Researcher: The target is the HTH-type transcriptional repressor YtrA: MYVDFEAGIPIWMQLVDEFTRRIVSGAWAPGARVPSVRELAAELGVNPNTAQRALAELERRELCRTERTAGRFITDSAERVDALRIELAQLSADDYIRAARGLGLTHEQAQQLITSSWHSYDLNPEGR

The starting binder is an antibody Fv: VH: EVKLVESEGGLVQPGSSMKFSCTASGFTIEGYRMAWVRQVPGKGLEWVANIGADGDRTDYLDSLKSRFIISRDNAKNILYLQMSSLKSEDTATYYCARSSFFIKLKYWGQGTTLTVSS VL: DIVMTQSQKFMSTSVGDRVSVTCKASQNVFNFLAWYQQKPGQSPKALIYSASRRHSGVPDRFTGSGSGTDFTLTINNVQSEDLAYFCQQYDNYPYTFGGGTKLEIK

Modelled complex:
């Protein structure tokens, strides 16, 4: 799966976003081994130094850790991953709320739209 | 609702020790990095200390690291700042804060004032 | 340590005006920059993160811009309660703050 990189934003910052999505989605499960810098650079078509920079940022955020000679691992803390998931979801919720208020929706209308739309995903699940 | 409440401040003499606590409600501090930030009268804001989500990693303002200790009790949902050998320049309002991934310091306590004066 | 400089400590303005508060970093901090508002007797309130993204509930009259070393907070339609504004970098610890800019409302 390729990331469609946007011009004008440093590639390593876009990699941080992609890796963060992998962690919250469970594609990179808590405690799992992270692919090597070289494997990620090849997968994503980026310079290894760029991948390393992104992984260093994940470590600064306490989303992964380096274990000497054993490699790099996703945090074991389910609480840390849950906190991250909630913060990401809140960013999307804020965008929705601003848009809904801008269109003049009431609180009740905005809530009902979420409920009905959620059920549409139950009837049309994403492929695996 | 996320809420952070610092313990009562006070007036102390130079050389004294003091411990602030910060009680969190509306979330569990487990999973979050926590911080202390102080506002020195006339001088502005300083980031005093961080503590990692599991308590293993701590960072301090270099000038404070020999005298200040940040700690957490995840079971009680409380963040602490232990301050020793207090000096007049430690006079400030101290804020408890939750560090976030993208928004940094969205959640601040109401602040508690320490005055160190002879 | 990364030094954050807000060259204007005070700025005179009037209700309804447009004001630009500047902040300069001593080295590249990319877009890892936040803006805070503080009213007397209150804790700082987060306005902007990632240099240009508004926090939830922050009105559109607050706009952040810039990247790298030079950053601007633009305040449209200044209100009588607008008081002090601080920038902060969070690229590298310690996450340093600017000295602040206080609006003097006339």
């Amino acid at each position: 799966m390729y990331v469609d990189f946007e011009a004008g934003i440093p590639i390593w910052m876009q990699l941080v976003d992609e890796f963060t999505r992998r962690i919250v989605s469970g594609a990179w499960a808590p405690g799992a081994r992270v692919p090597s810098v070289r494997e990620l650079a090849a997968e994503l078509g980026v310079n290894p130094n760029t991948a390393q920079r992104a992984l260093a940022e994940l470590e600064r955020r306490e989303l992964c850790r380096t274990e000497r000679t054993a490699g790099r691992f996703i945090t074991d803390s389910a609480e840390r991953v849950d906190a991250l998931r909630i913060e990401l979801a809140q960013l999307s919720a804020d965008d929705y709320i601003r848009a809904a208020r801008g269109l003049g929706l009431t609180h009740e209308q905005a809530q009902q739209l979420i409920t009905s739309s959620w059920h549409s995903y139950d009837l049309n699940p994403e492929g695996r | 609702e996320v809420k952070l409440v610092e313990s009562e401040g006070g007036l102390v003499q130079p050389g004294s020790s003091m411990k602030f606590s910060c009680t969190a409600s509306g979330f569990t501090i487990e999973g979050y990095r926590m911080a202390w930030v102080r506002q020195v009268p006339g001088k502005g804001l300083e980031w005093v200390a961080n503590i990692g989500a599991d308590g293993d990693r701590t960072d301090y303002l270099d000038s404070l690291k020999s005298r200040f200790i940040i700690s957490r009790d995840n079971a009680k949902n409380i963040l602490y700042l232990q301050m020793s050998s207090l000096k007049s320049e430690d006079t400030a309002t101290y804020y408890c804060a939750r560090s976030s991934f993208f928004i940094k310091l969205k959640y601040w306590g109401q602040g508690t004032t320490l005055t160190v004066s002879s | 340590d990364i030094v954050m400089t807000q060259s204007q400590k005070f700025m005179s303005t009037s209700v309804g005006d447009r004001v630009s508060v500047t902040c300069k970093a001593s080295q590249n901090v990319f877009n890892f920059l936040a803006w805070y508002q503080q009213k007397p007797g209150q804790s700082p309130k987060a306005l902007i993160y990632s240099a240009s993204r508004r926090h939830s509930g922050v009105p559109d009259r607050f706009t952040g811009s810039g990247s790298g070393t030079d950053f601007t907070l633009t305040i449209n339609n200044v209100q009588s309660e607008d008081l002090a504004y601080f920038c902060q970098q969070y690229d590298n610890y310690p996450y340093t703050f600017g000295g602040g800019t206080k609006l003097e409302i006339k």

Where does it sit?

Modeller: On a mostly helical surface. I mark binder residues HC or LC for heavy or light chain, numbered sequentially along each. HC F101 and F102 cover a patch around target L63, L84, L88 and L91. LC F30 and F32 meet target W12, both chains hydrogen-bond to target R60, and LC D60 pairs with target R98. All structures here are modelled, so every effect on binding is a prediction rather than a measurement.

Researcher: What happens with HC Y32D, HC R57S and LC Y90S?

Modeller: Predicted binding is much weaker. In the starting design, our baseline, HC Y32 rests on target A83, while the other two residues only graze the target. The mutant has no reliable pose, so contacts cannot tell us which replacement matters.

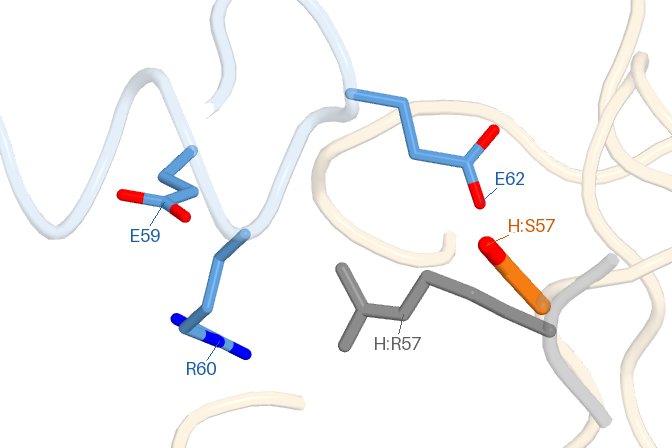
HC R57S overlaid on the baseline pose, with the old side chain gray, the new one orange, and target E59, R60 and E62 blue. The close-ups each come from a single predicted structure, whose polar contacts are dashed; some don't hold up in repeat predictions, and the text doesn't count them.

Researcher: And HC E30D, HC F102H and LC N31F?

Modeller: The calculation strongly disfavors them. Originally, HC E30 lies against like-charged target E79, LC N31 brushes target M13, and HC F102 contacts target L84, E87, L88 and L91. Polar histidine may suit those leucines poorly, but the mutant cannot be placed confidently.

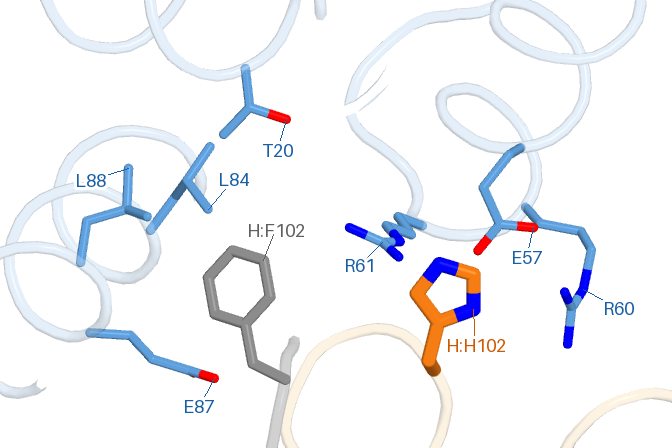
HC F102H superimposed on the baseline pose, near target L84, E87 and L88.

Researcher: What about HC G31L with HC R33N?

Modeller: The modelled interface improves, making this the baseline. HC L31 trades glycine's backbone hydrogen bond to target R80 for packing against target E79. HC N33 loses arginine's bond to the target R60 backbone, but also removes a positive charge beside target R80, which now forms a salt bridge with HC D54. HC S100 and LC S56 gain hydrogen bonds to target E87 and D94, respectively. Both packing and reduced repulsion could contribute.

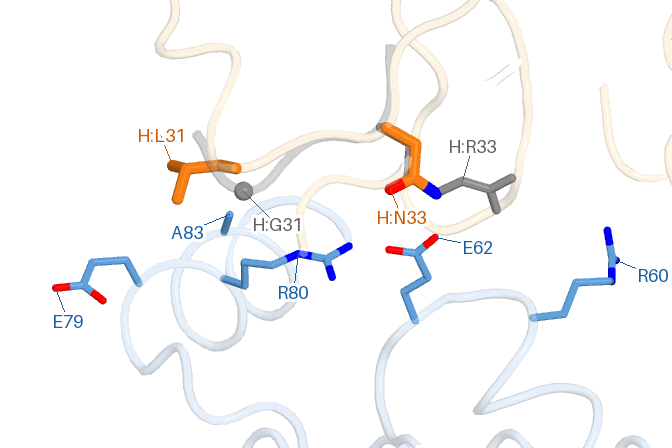
HC G31L and R33N with target R60, E62, E79 and R80.

Researcher: How does HC L31W with LC F32H fare?

Modeller: It underperforms badly in silico. HC W31 keeps the contact with target E79 and reaches target R80, while LC H32 still meets target W12. LC D91 gains a salt bridge to target R53, but HC D54 loses its own to target R80. The bulky indole may disturb that pairing, though the histidine could also be costly.

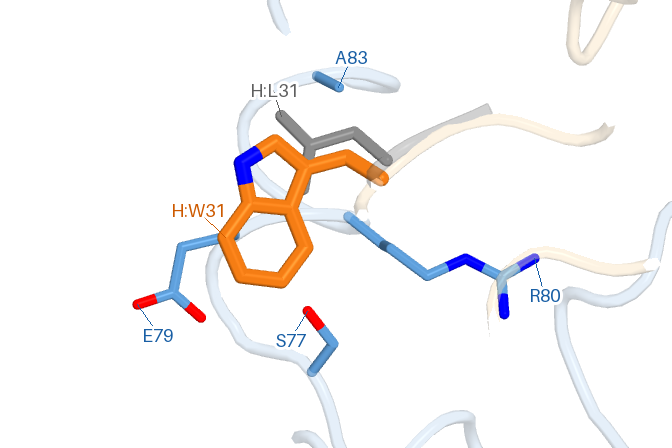
HC L31W beside target S77, E79, R80 and A83.

Researcher: Suppose we combine HC F101L and LC Y49R.

Modeller: Predicted binding weakens sharply, and no dependable pose emerges. In the baseline, HC F101 nestles among target L63, R80, A83, L84 and E87, and LC Y49 lies on target L91. Leucine may underfill the first site, while arginine brings charge to a nonpolar contact.

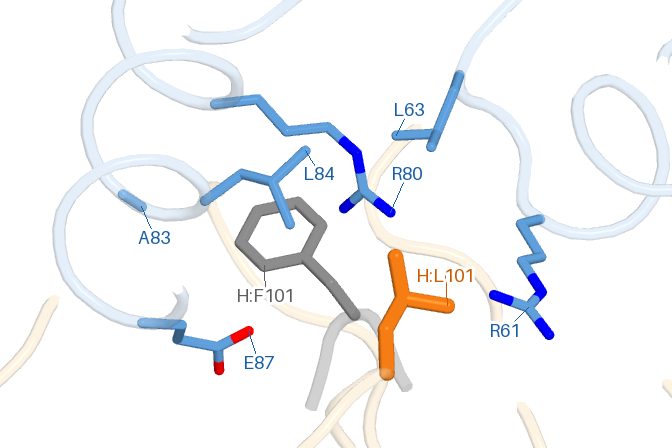
HC F101L among target L63, R80, A83, L84 and E87.

Researcher: What if HC L31W comes with LC R54V?

Modeller: That mutant is heavily disfavored by the calculation. Baseline HC L31 touches target E79, and LC R54 leans on target R98 despite their like charges. Valine would remove that repulsion, but the new contacts are uncertain. Tryptophan at HC 31 is shared by two poor mutants, which casts suspicion on it without isolating it.

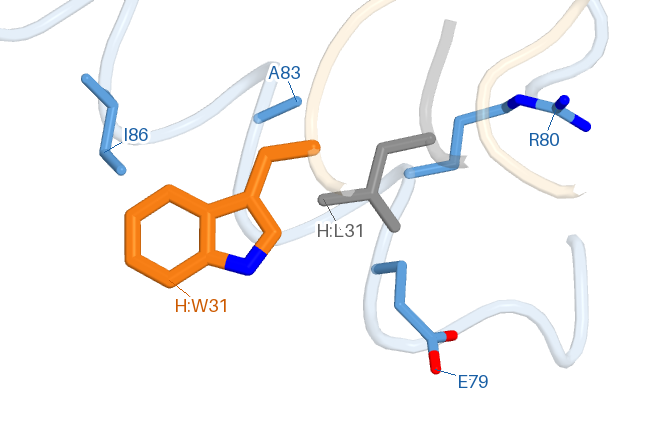
HC L31W with target E79, R80, A83 and I86.

Researcher: And HC I103L alone?

Modeller: Predicted binding is about the same, so the baseline keeps isoleucine. Either isomer rests against target R60, suggesting some tolerance of shape. HC F101 gains a backbone hydrogen bond to target E87 without evident benefit.

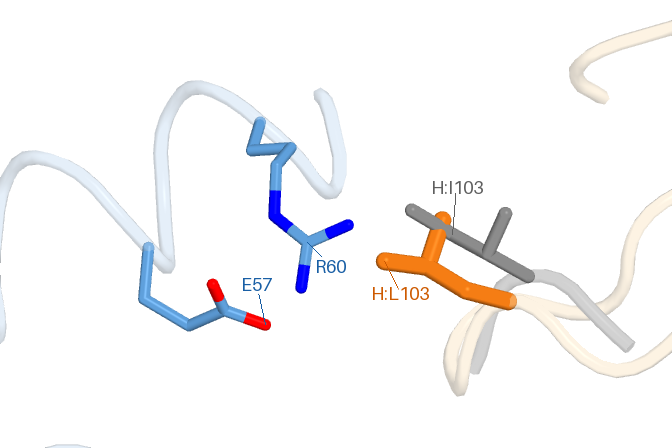
HC I103L near target E57 and R60.

Researcher: What do HC G52A, HC F102V and LC F32W do?

Modeller: The modelled interface deteriorates greatly. HC F102 sits against target E87 and L88, whereas valine only skims the surface, probably because it is too short. At LC 32, contact shifts from target W12 to M13. HC 52 stays marginal, but HC A53 loses its backbone bond to target E62, and HC F101 loses its packing against target R80. Any of the replacements could contribute.

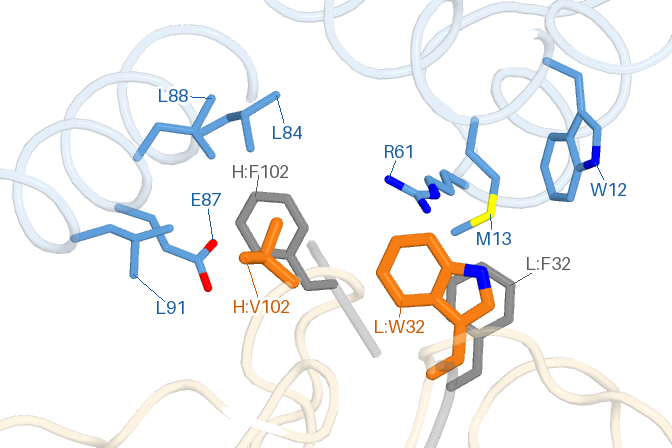
HC F102V and LC F32W with target W12, M13, E87, L88 and L91.

Researcher: How about HC N33K, LC F30D and LC N31L?

Modeller: Predicted binding is stronger, and all three enter the baseline. Where asparagine hardly reaches target E62, HC K33 lies against it and hydrogen-bonds to the target R60 backbone. A long, positive side chain plausibly suits that acidic neighbor. LC D30 gives up phenylalanine's contacts with target W12 and R53, and joins LC L31 against target M13, which the old asparagine only brushes. LC Y49 loses its contact with target L91, while HC F101 gains a backbone bond to target E87. The credit cannot be divided.

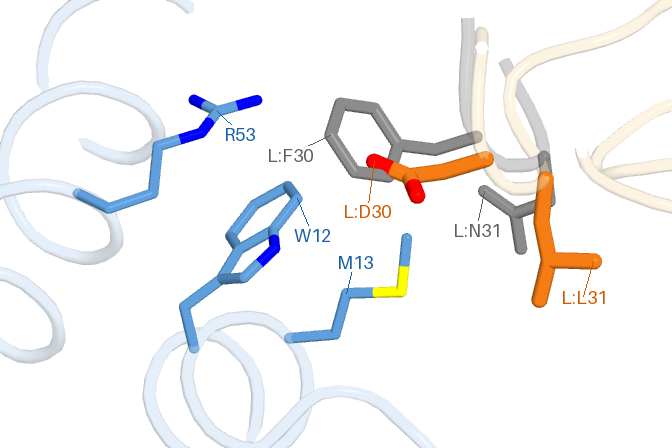
LC F30D and N31L beside target W12, M13 and R53.

Researcher: What comes of HC R57W, LC L31W and LC R53N?

Modeller: They underperform by a wide margin in silico. HC 57 exchanges a hydrogen bond to the target E59 backbone for bonding and packing with target E62. LC 31 moves from target M13 to P10, and LC 53 loses its faint contact with target L91 and D95. Losing the leucine-methionine fit may matter, but these contacts do not clearly explain so large a drop.

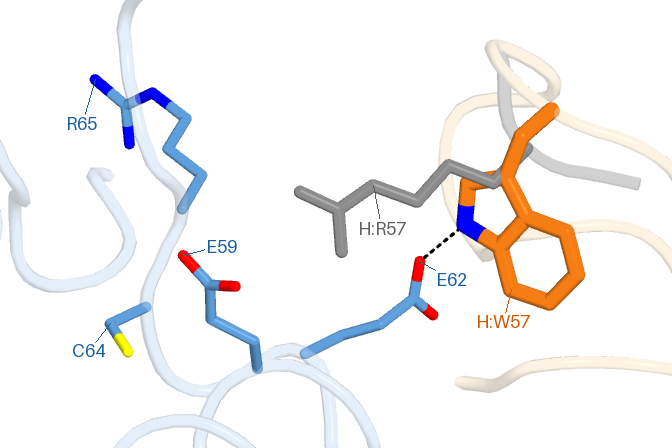
HC R57W near target E59, E62, C64 and R65.

Researcher: And HC F101G with LC D91W?

Modeller: Predicted binding is far weaker, with no trustworthy pose. Glycine removes the ring lying between target L63 and L84, and tryptophan removes the charge that pairs LC D91 with target R53. Either loss could be serious.

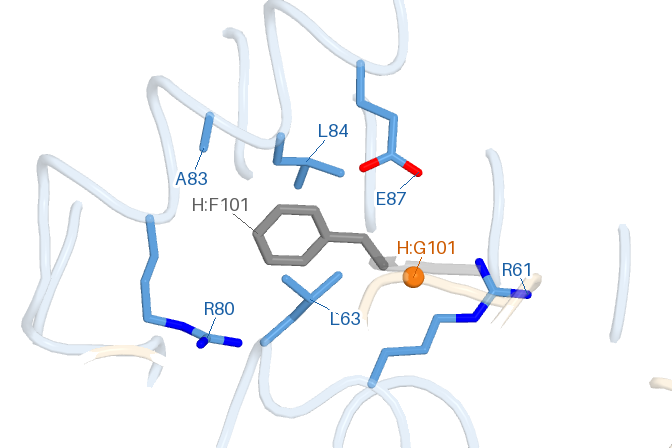
HC F101G laid onto the baseline pose, with target L63, R80, A83, L84 and E87.

Researcher: What does LC F32L do by itself?

Modeller: It outperforms the baseline in silico and takes its place. Phenylalanine touches target W12 and M13, while leucine keeps only W12. Nearby, LC D30 gains a hydrogen bond to target W12 and contact with target P10. HC F101 adds a backbone bond to target R61, although HC L31 loses a contact with target R80. The smaller hydrophobic side chain may let its neighbors settle better.

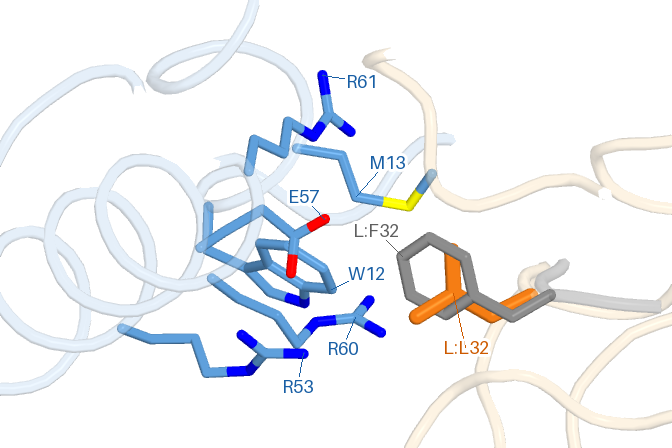
LC F32L with target W12, M13, R53 and R61.

Researcher: What about reverting with HC L31G?

Modeller: The modelled interface deteriorates, so leucine stays. Glycine recovers its backbone bond to target R80, and HC Y32 again meets target A83. However, acidic HC E30 takes over from leucine against target E79, and HC I103 and LC D30 lose packing. This suggests that leucine itself helps, perhaps partly by keeping the two glutamates apart.

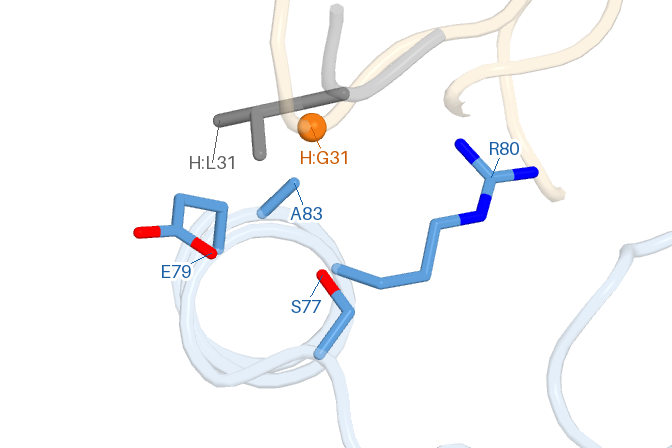
HC L31G beside target S77, E79, R80 and A83.

Researcher: And HC K104P?

Modeller: The calculation is essentially indifferent, and the baseline stands. Lysine only grazes target E87, and proline makes no lasting contact. HC F102 gains packing with target L84, while HC I103 and LC Y90 lose contacts around target R60, so the shifts may roughly cancel.

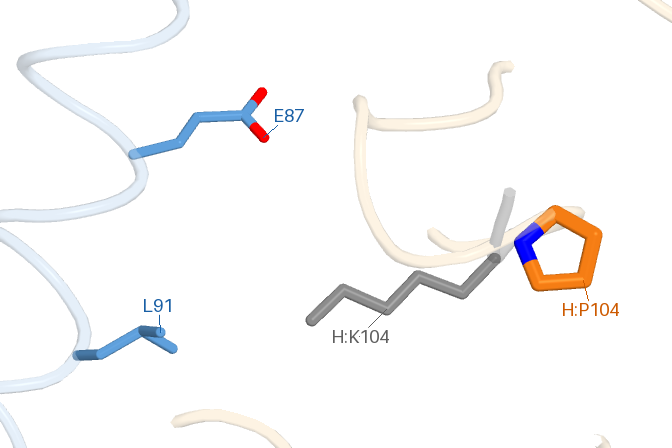
HC K104P near target E87 and L91.

Researcher: Which design comes out best overall?

Modeller: The one carrying HC G31L and R33K with LC F30D, N31L and F32L: VH: EVKLVESEGGLVQPGSSMKFSCTASGFTIELYKMAWVRQVPGKGLEWVANIGADGDRTDYLDSLKSRFIISRDNAKNILYLQMSSLKSEDTATYYCARSSFFIKLKYWGQGTTLTVSS VL: DIVMTQSQKFMSTSVGDRVSVTCKASQNVDLLLAWYQQKPGQSPKALIYSASRRHSGVPDRFTGSGSGTDFTLTINNVQSEDLAYFCQQYDNYPYTFGGGTKLEIK

Its predicted binding is much stronger than the starting design's, and its interface is modelled with confidence.

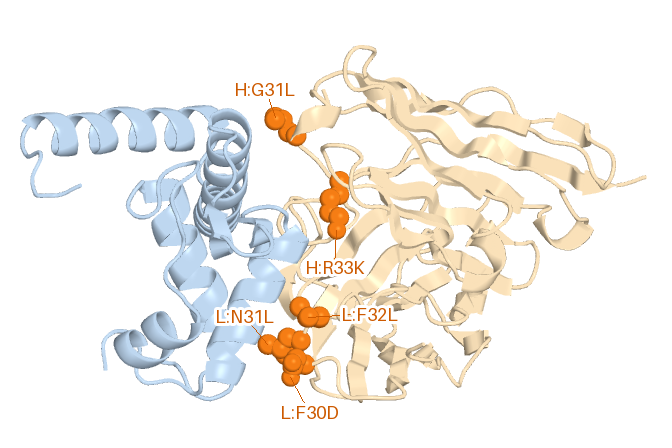
The whole final complex, with the target pale blue, the binder pale orange, and side chains that differ from the start as orange spheres.

Researcher: So what does this target want from a binder?

Modeller: The predictions favor phenylalanines at HC 101 and 102 over the target's leucine-rich patch, and medium-sized hydrophobic residues elsewhere: leucines at HC 31, LC 31 and LC 32 against target E79, M13 and W12, respectively. Those at HC 31 and LC 32 have the clearest support, from single replacements.

Around that packing, the favored design matches charges: HC K33 with target E62, HC D54 with target R80, HC R57 with target E59, LC D60 with target R98, and LC D91 with target R53. LC D30 supplies a hydrogen bond to target W12.

The calculation disfavors mutants that shrink either of those HC phenylalanines, put tryptophan at any of the three leucine positions, or replace HC R57 or LC D91. Those warnings all come from combined replacements, so each is provisional.